# Mutations in a minibinder against a PRC-barrel protein

The target is a PRC-barrel domain-containing protein from Pseudomonadota.

Target sequence: MIDINSNIYDTGPGNNDHKGPGPELMGARTLTGDNVVNHADEYLGEVKEIMLDMQAGRIAYVVVAHGGLLGIGEKLFAIPWTALTLDTVNKRFILNIEKSHFDNAPGFDPEQWPDMADEIWVDSVHAHYGTKT

Starting binder: MIEIENFSPEDRPLLEELERVLERGDPVRFASLIREIMEEAERLGDNFVANAARYFIDRADDIIDTASPEFRSMLEYFKEELRLVLAALAQ

The predicted pose of the binder on its target:
Amino acid sequence: MIDINSNIYDTGPGNNDHKGPGPELMGARTLTGDNVVNHADEYLGEVKEIMLDMQAGRIAYVVVAHGGLLGIGEKLFAIPWTALTLDTVNKRFILNIEKSHFDNAPGFDPEQWPDMADEIWVDSVHAHYGTKT
Amino acid sequence: MIEIENFSPEDRPLLEELERVLERGDPVRFASLIREIMEEAERLGDNFVANAARYFIDRADDIIDTASPEFRSMLEYFKEELRLVLAALAQ
């Protein structure tokens, strides 16, 4: 079977039948659209984009869409990679915040992405999630 | 009440799969299916979107008390978002 999404998620401890690329590798397209939940299993939104630090060769942010089907009321939130846990068994991201968190978080409109190289913006996002720059 | 038979034959497979996913309570497949439908929304048009939203809300209300915690949260989230879509389409 060559279903790229199925093969990518078949990699995990205790999966005796896995045929994927390996337990520590994920296809970037496979992560887009994954559910984001908190530890209370509350749905927070979906992964919209993965922002890569091209100089360092690593994931800097996961952009989460919260609210807004069909673009009506949609807000995007850049979440530092280190604030997220990838749950490969249940194929989702875990972010330990309350659902109401996005009312006060530094979000942005899909048409007006921030300058993610701006150190003031970077510092504010990391301060909000309690992560290090 | 919106029935699947009221949709055009070319669109019914999406609604039939939505119904199967709702019956299974599968959070992973539900997320991917919603994405597929949203990618098609401009092609499908406002009338389809409104009718599919009403269909979903009715079905979600039927099953929400037996859904898993994650799936229940998804149902509540999308019910609210689709109510906002319906309000916007009515204007």

Every structure and outcome here comes from computation, and none has been measured in an experiment.

## E70L

We begin in the binder's fourth helix with E70L. The glutamate hydrogen bonds to target N35, lies against V37 and forms a salt bridge with R92.

This variant scores above the start and becomes our working design. Leucine gives up both polar links and settles against target V37, D41 and Y43, while binder R35 gains contact with target E46. Nonpolar packing seems to be worth more here than the charge pair.

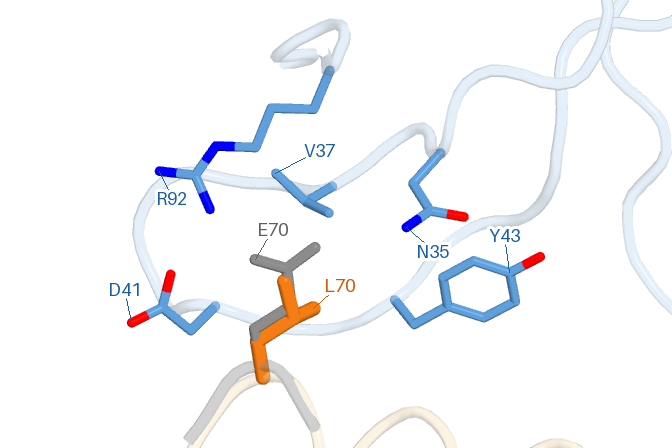
E70L beside target N35, V37, D41, Y43 and R92, with the old side chain in gray, the new one in orange and the target's residues in blue. Only one of the repeated predictions is pictured each time, with dashes for its possible hydrogen bonds; a bond that most other predictions lack is treated as absent in the text.

## R35L

Next comes R35L, in the second helix. The arginine hydrogen bonds to the backbone of target G33 and makes a salt bridge with target E46.

The mutation is predicted to be very harmful, so arginine stays. Leucine only grazes target E46, K48 and L69, and other binder residues lose contacts with target L69 and L70. It probably lacks both the reach and the charge this position needs.

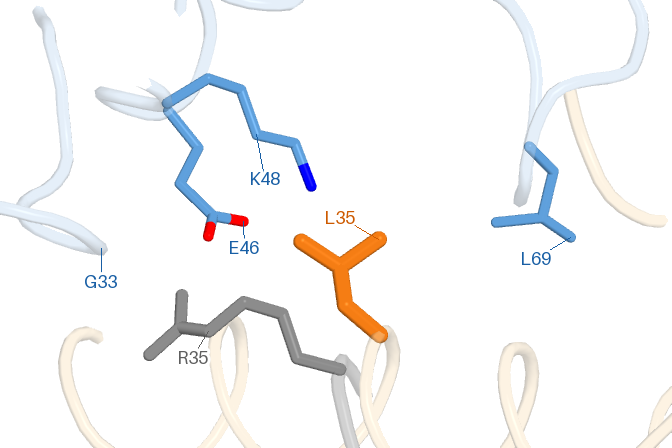
R35L with target G33, E46, K48 and L69.

## Y77E

Back in the fourth helix, Y77E replaces a tyrosine that rests on target Y43 and hydrogen bonds to the backbone of target G67.

By the model, this variant is far less likely to bind, and we leave it behind. It cannot be placed reliably on the target, so there are no new contacts to inspect. Trading a large ring for a short, charged side chain plausibly removes an anchor.

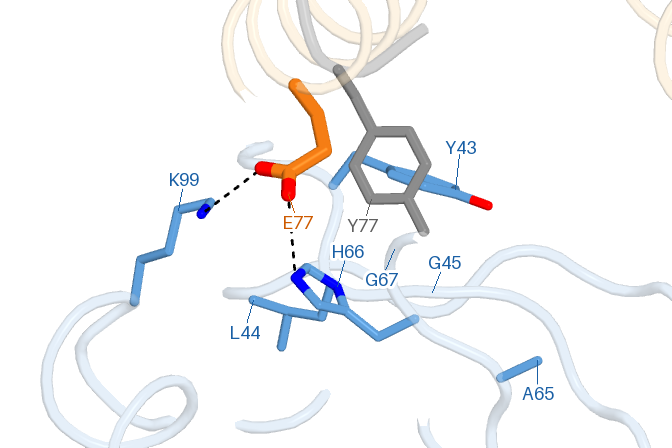
The site of Y77E, near target Y43, G45, H66 and G67.

## E81N

One turn along, we have E81N. The glutamate lies against G67 and L69 in a target loop and hydrogen bonds to the backbone of G68.

The change is predicted to be helpful and joins E70L in the working design. Asparagine keeps the hydrogen bond and fits against target G67 and G68. A short, neutral amide may suit this exposed backbone better than a carboxylate.

Other contacts shift too, and may contribute. Binder R35 leaves target G33 and hydrogen bonds to target Y43, while binder E42 replaces binder A41 against the target's L70.

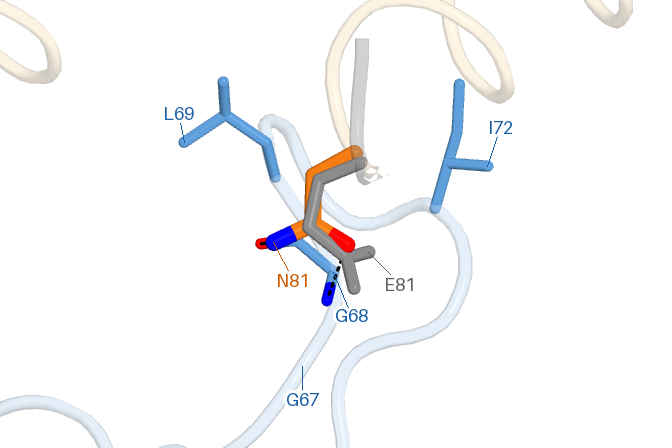
E81N alongside target G67, G68, L69 and I72.

## Y77F

Now consider Y77F, which removes just a hydroxyl. The binder's tyrosine currently touches target Y43 and G67 and hydrogen bonds to the G67 backbone.

The variant scores far below the working design. Phenylalanine still touches both residues, but the hydrogen bond is gone, as is the one from binder R35 to target Y43. The hydroxyl evidently matters, perhaps because its bond holds the surrounding interface in register.

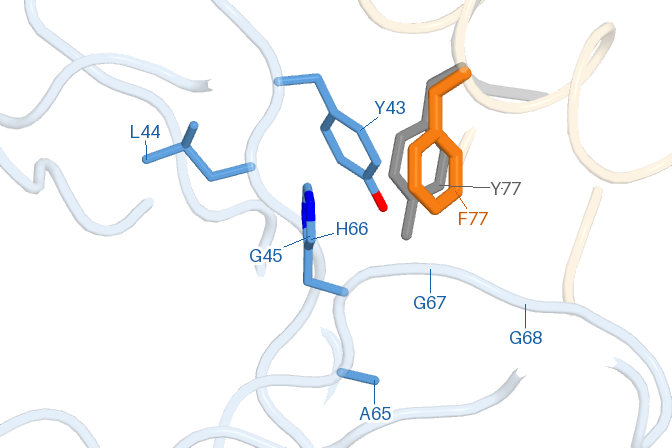
Y77F among target residues including Y43, G67 and G68.

## P27L

P27L takes us to a binder loop, where the proline's backbone hydrogen bonds to target N35.

The swap is predicted to be harmless but brings no clear gain, so we keep proline. Leucine makes the same bond, and binder Y77 picks up a contact with target G45. A backbone interaction presumably depends little on which of these side chains is attached.

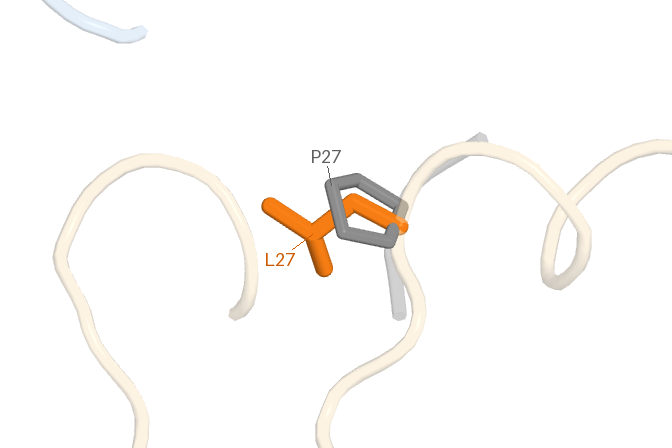
P27L, with no target residue near enough to be drawn.

## F78R

With F78R, we change a fourth-helix phenylalanine that sits against target Y43 and L69.

The model makes this variant less likely to bind, and it is dropped. Arginine merely brushes target Y43, E46, G68 and L69, and binder R35 shifts its hydrogen bond from target Y43 back to G33. A flexible, charged side chain is probably a poor substitute for a ring on this nonpolar patch.

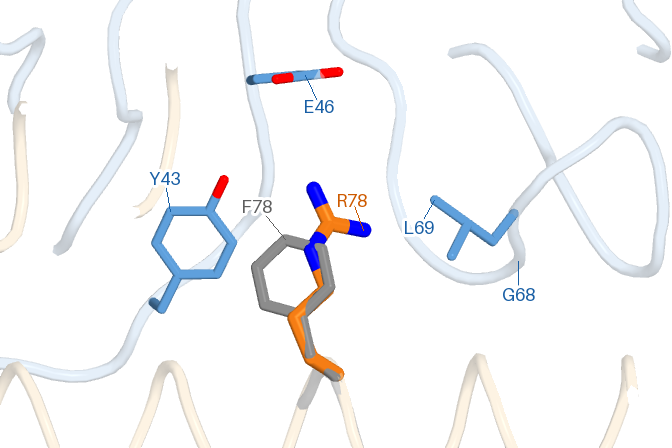
F78R facing target Y43, E46, G68 and L69.

## R35M

We return to the second helix for R35M. In the working design, this arginine hydrogen bonds to target Y43 and pairs with the charge of target E46.

Methionine scores below arginine and is not kept. It touches target G33 but makes neither polar interaction, and binder E42 loses contact with target L70. Taken with R35L, this suggests that a nonpolar chain cannot stand in for the charged tip.

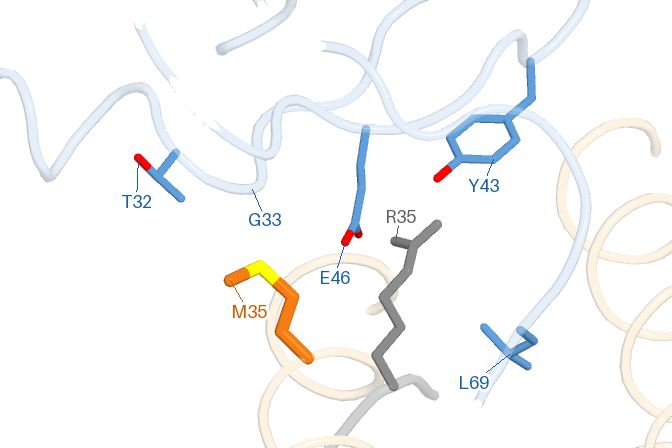
R35M with target T32, G33, Y43, E46 and L69.

## Y77A

Y77A cuts the binder's tyrosine back to a methyl group. Recall that it contacts target Y43 and G67 and bonds to the G67 backbone.

This mutation is predicted to be very harmful. Alanine still touches target Y43 but no longer reaches G67, and binder R35 loses its hydrogen bond to Y43. All three replacements fit the idea that this position needs a hydroxyl held out at the end of a ring, and tyrosine stays.

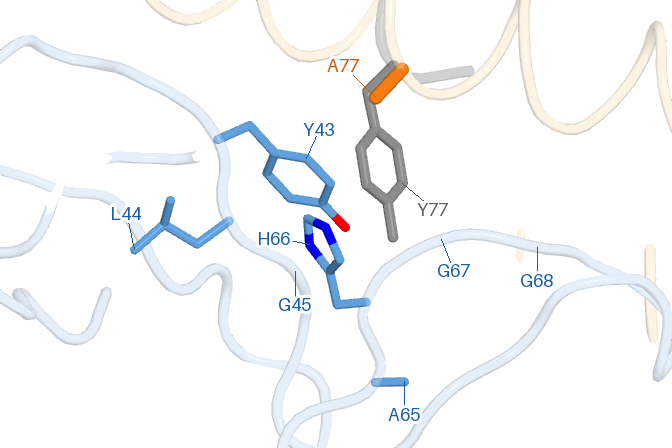
Y77A near target Y43, H66, G67 and G68.

## L33E

L33E puts a charge in the second helix, at a leucine that has no consistent contact with the target.

By the model, the variant is more likely to bind, so the working design is now L33E/E70L/E81N. The glutamate makes no lasting contact either, although the backbone of binder V28 gains a hydrogen bond to target N35. The effect may be indirect, through that nearby loop, but the contacts do not establish a cause.

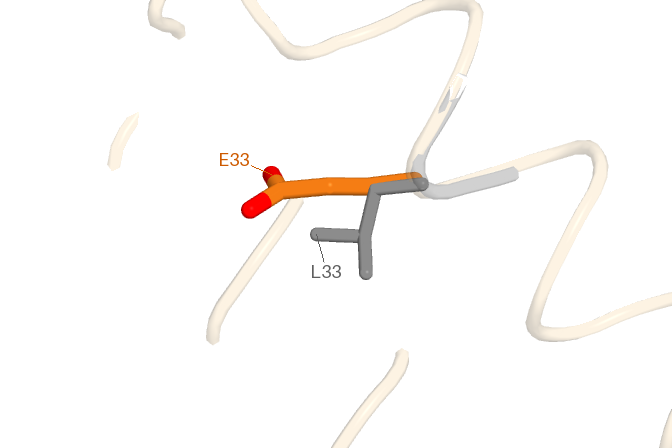
L33E, with no target residue within drawing range.

## L70R

L70R revisits the binder's leucine 70, which is nestled against target V37, D41 and Y43.

Arginine scores far below leucine, which we retain. The prediction gives no trustworthy arrangement of the complex, so we can only guess at the reason. Lost nonpolar packing and repulsion from target R92 are both candidates.

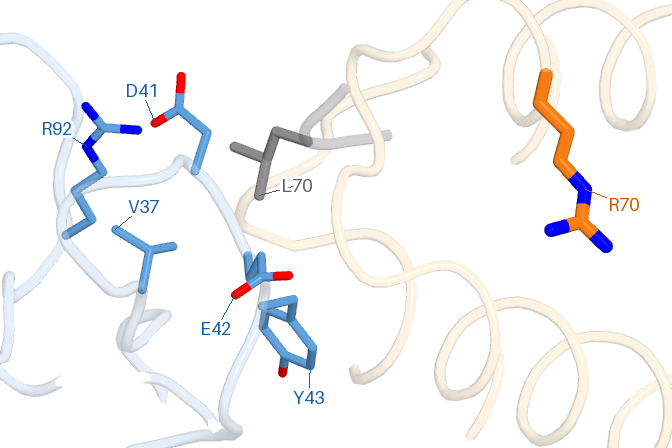
L70R laid onto the working design's pose, beside target V37, D41, E42, Y43 and R92.

## V28S

Now take V28S, in the binder loop before the second helix. Valine touches target K91, and its backbone hydrogen bonds to target N35.

The variant scores about level with the working design, which stays as it is. Serine has only a glancing contact with target N35. Since both of valine's interactions fade at little cost, neither looks essential, which also cautions us against crediting that hydrogen bond for the effect of L33E.

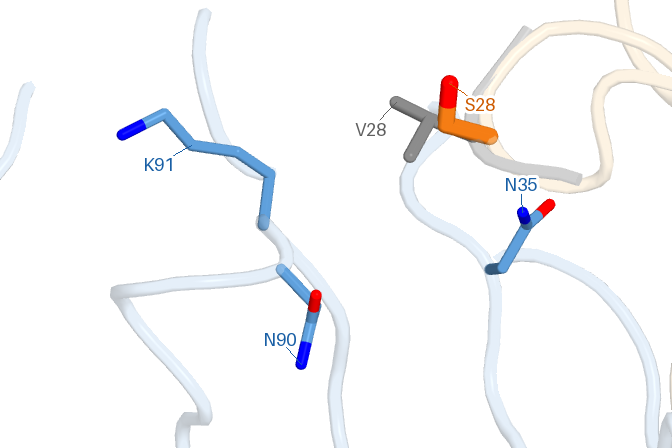
V28S next to target N35, N90 and K91.

## M74V

M74V places a shorter, branched side chain in the fourth helix, where methionine leans on target Y43.

The prediction is that this is harmful, so methionine remains. Valine still meets Y43, but binder L70 loses its contact with that ring, and binder V28 parts from target K91. Methionine's length and flexibility may help its neighbors seat properly, and valine is also generally less favorable in a helix.

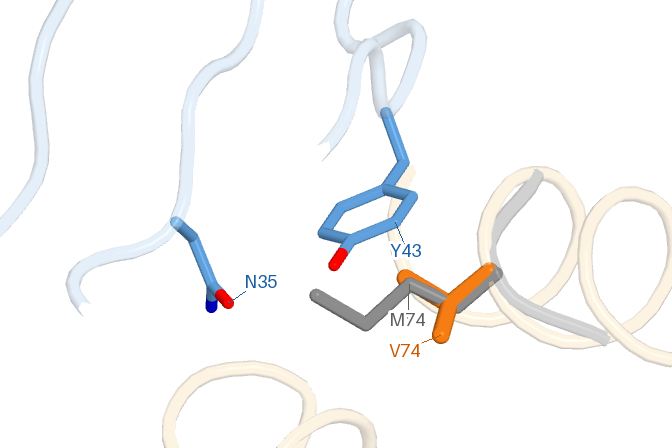
M74V with target N35 and Y43.

## M74R

At the same position, M74R exchanges the methionine lying against target Y43 for another long side chain, this time a charged one.

The result is far less likely to bind, by the model, and is set aside. No dependable binding geometry emerges. Length alone appears insufficient, and a charge may be hard to accommodate in the packing around target Y43.

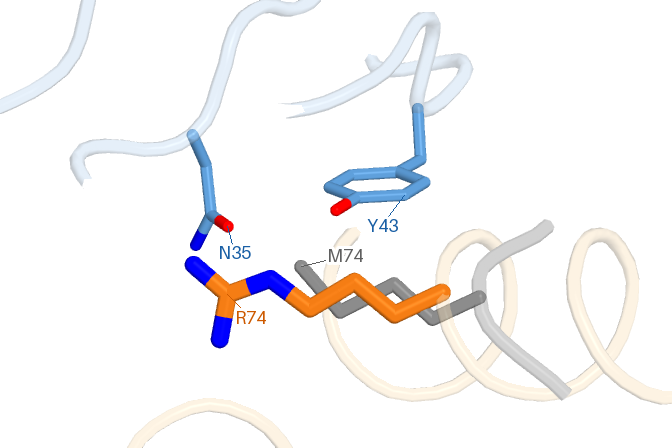
The site of M74R, beside target N35 and Y43.

## S73H

Next door is S73H. The binder's serine touches target E42 and hydrogen bonds to the backbone of target Y43.

This variant scores below the working design and is not carried forward. Histidine contacts target D41 and E42, but the backbone bond disappears. A small hydroxyl can probably approach the target's main chain in a way the ring cannot.

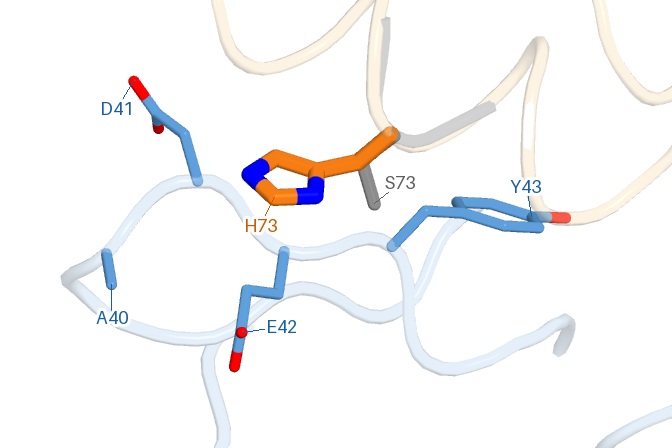
S73H with target A40, D41, E42 and Y43.

## A31W

A31W brings a large ring to the second helix, where alanine sits against target Y43.

Tryptophan is predicted to be very harmful. It both touches Y43 and hydrogen bonds to it, but binder V28 loses its bond to target N35, binder R35 its close packing with target E46, and binder V49 its contact with target L70. The added bulk likely pushes other parts of the interface out of place.

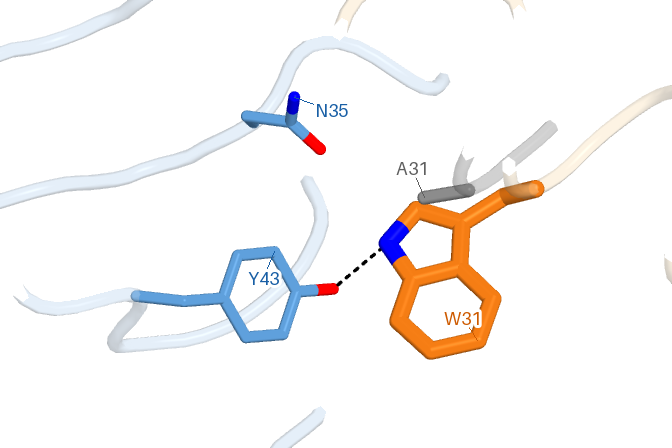
A31W beside target N35 and Y43.

## What this target wants from a binder

The best design of the series is L33E/E70L/E81N, which scores far above the start and has a confidently predicted interface.

Final sequence: MIEIENFSPEDRPLLEELERVLERGDPVRFASEIREIMEEAERLGDNFVANAARYFIDRADDIIDTASPLFRSMLEYFKENLRLVLAALAQ

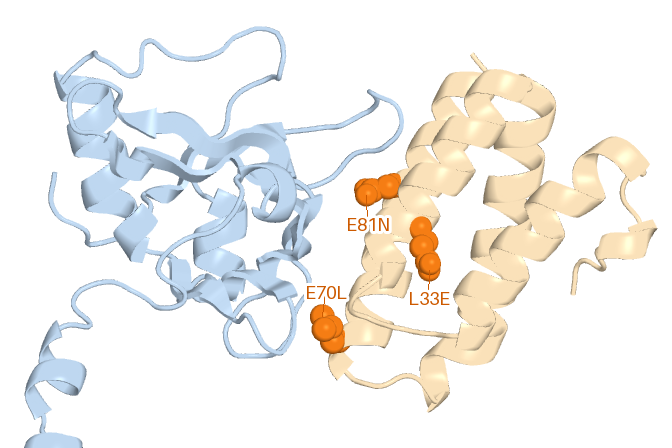
The whole final complex, with the target in pale blue, the binder in pale orange and the side chains of L33E/E70L/E81N as orange spheres.

The predictions favor a binder that surrounds target Y43 and follows the target loop from G67 to I72. Around Y43, they prefer leucine at binder position 70, methionine at 74 and a small alanine at 31. Against target L69, they prefer phenylalanine to arginine at binder position 78. Binder M38, V49, L82, V85 and A88 also cover that loop's nonpolar side chains, though no variant tests them.

The favored polar groups are precisely placed. Binder S73, Y77 and N81 hydrogen bond to the target backbone at Y43, G67 and G68 respectively, and Y77 tolerates none of the replacements tried. Binder R35 supplies a long, positive side chain for target E46 and Y43. Away from direct contact, glutamate is favored at binder position 33 for unclear reasons, while 27 and 28 each tolerate the one substitution tried.

By these predictions, we should avoid charge at binder positions 70, 74 and 78, a short branched residue at 74, bulk at 31 and 73, and nonpolar replacements for R35 or Y77.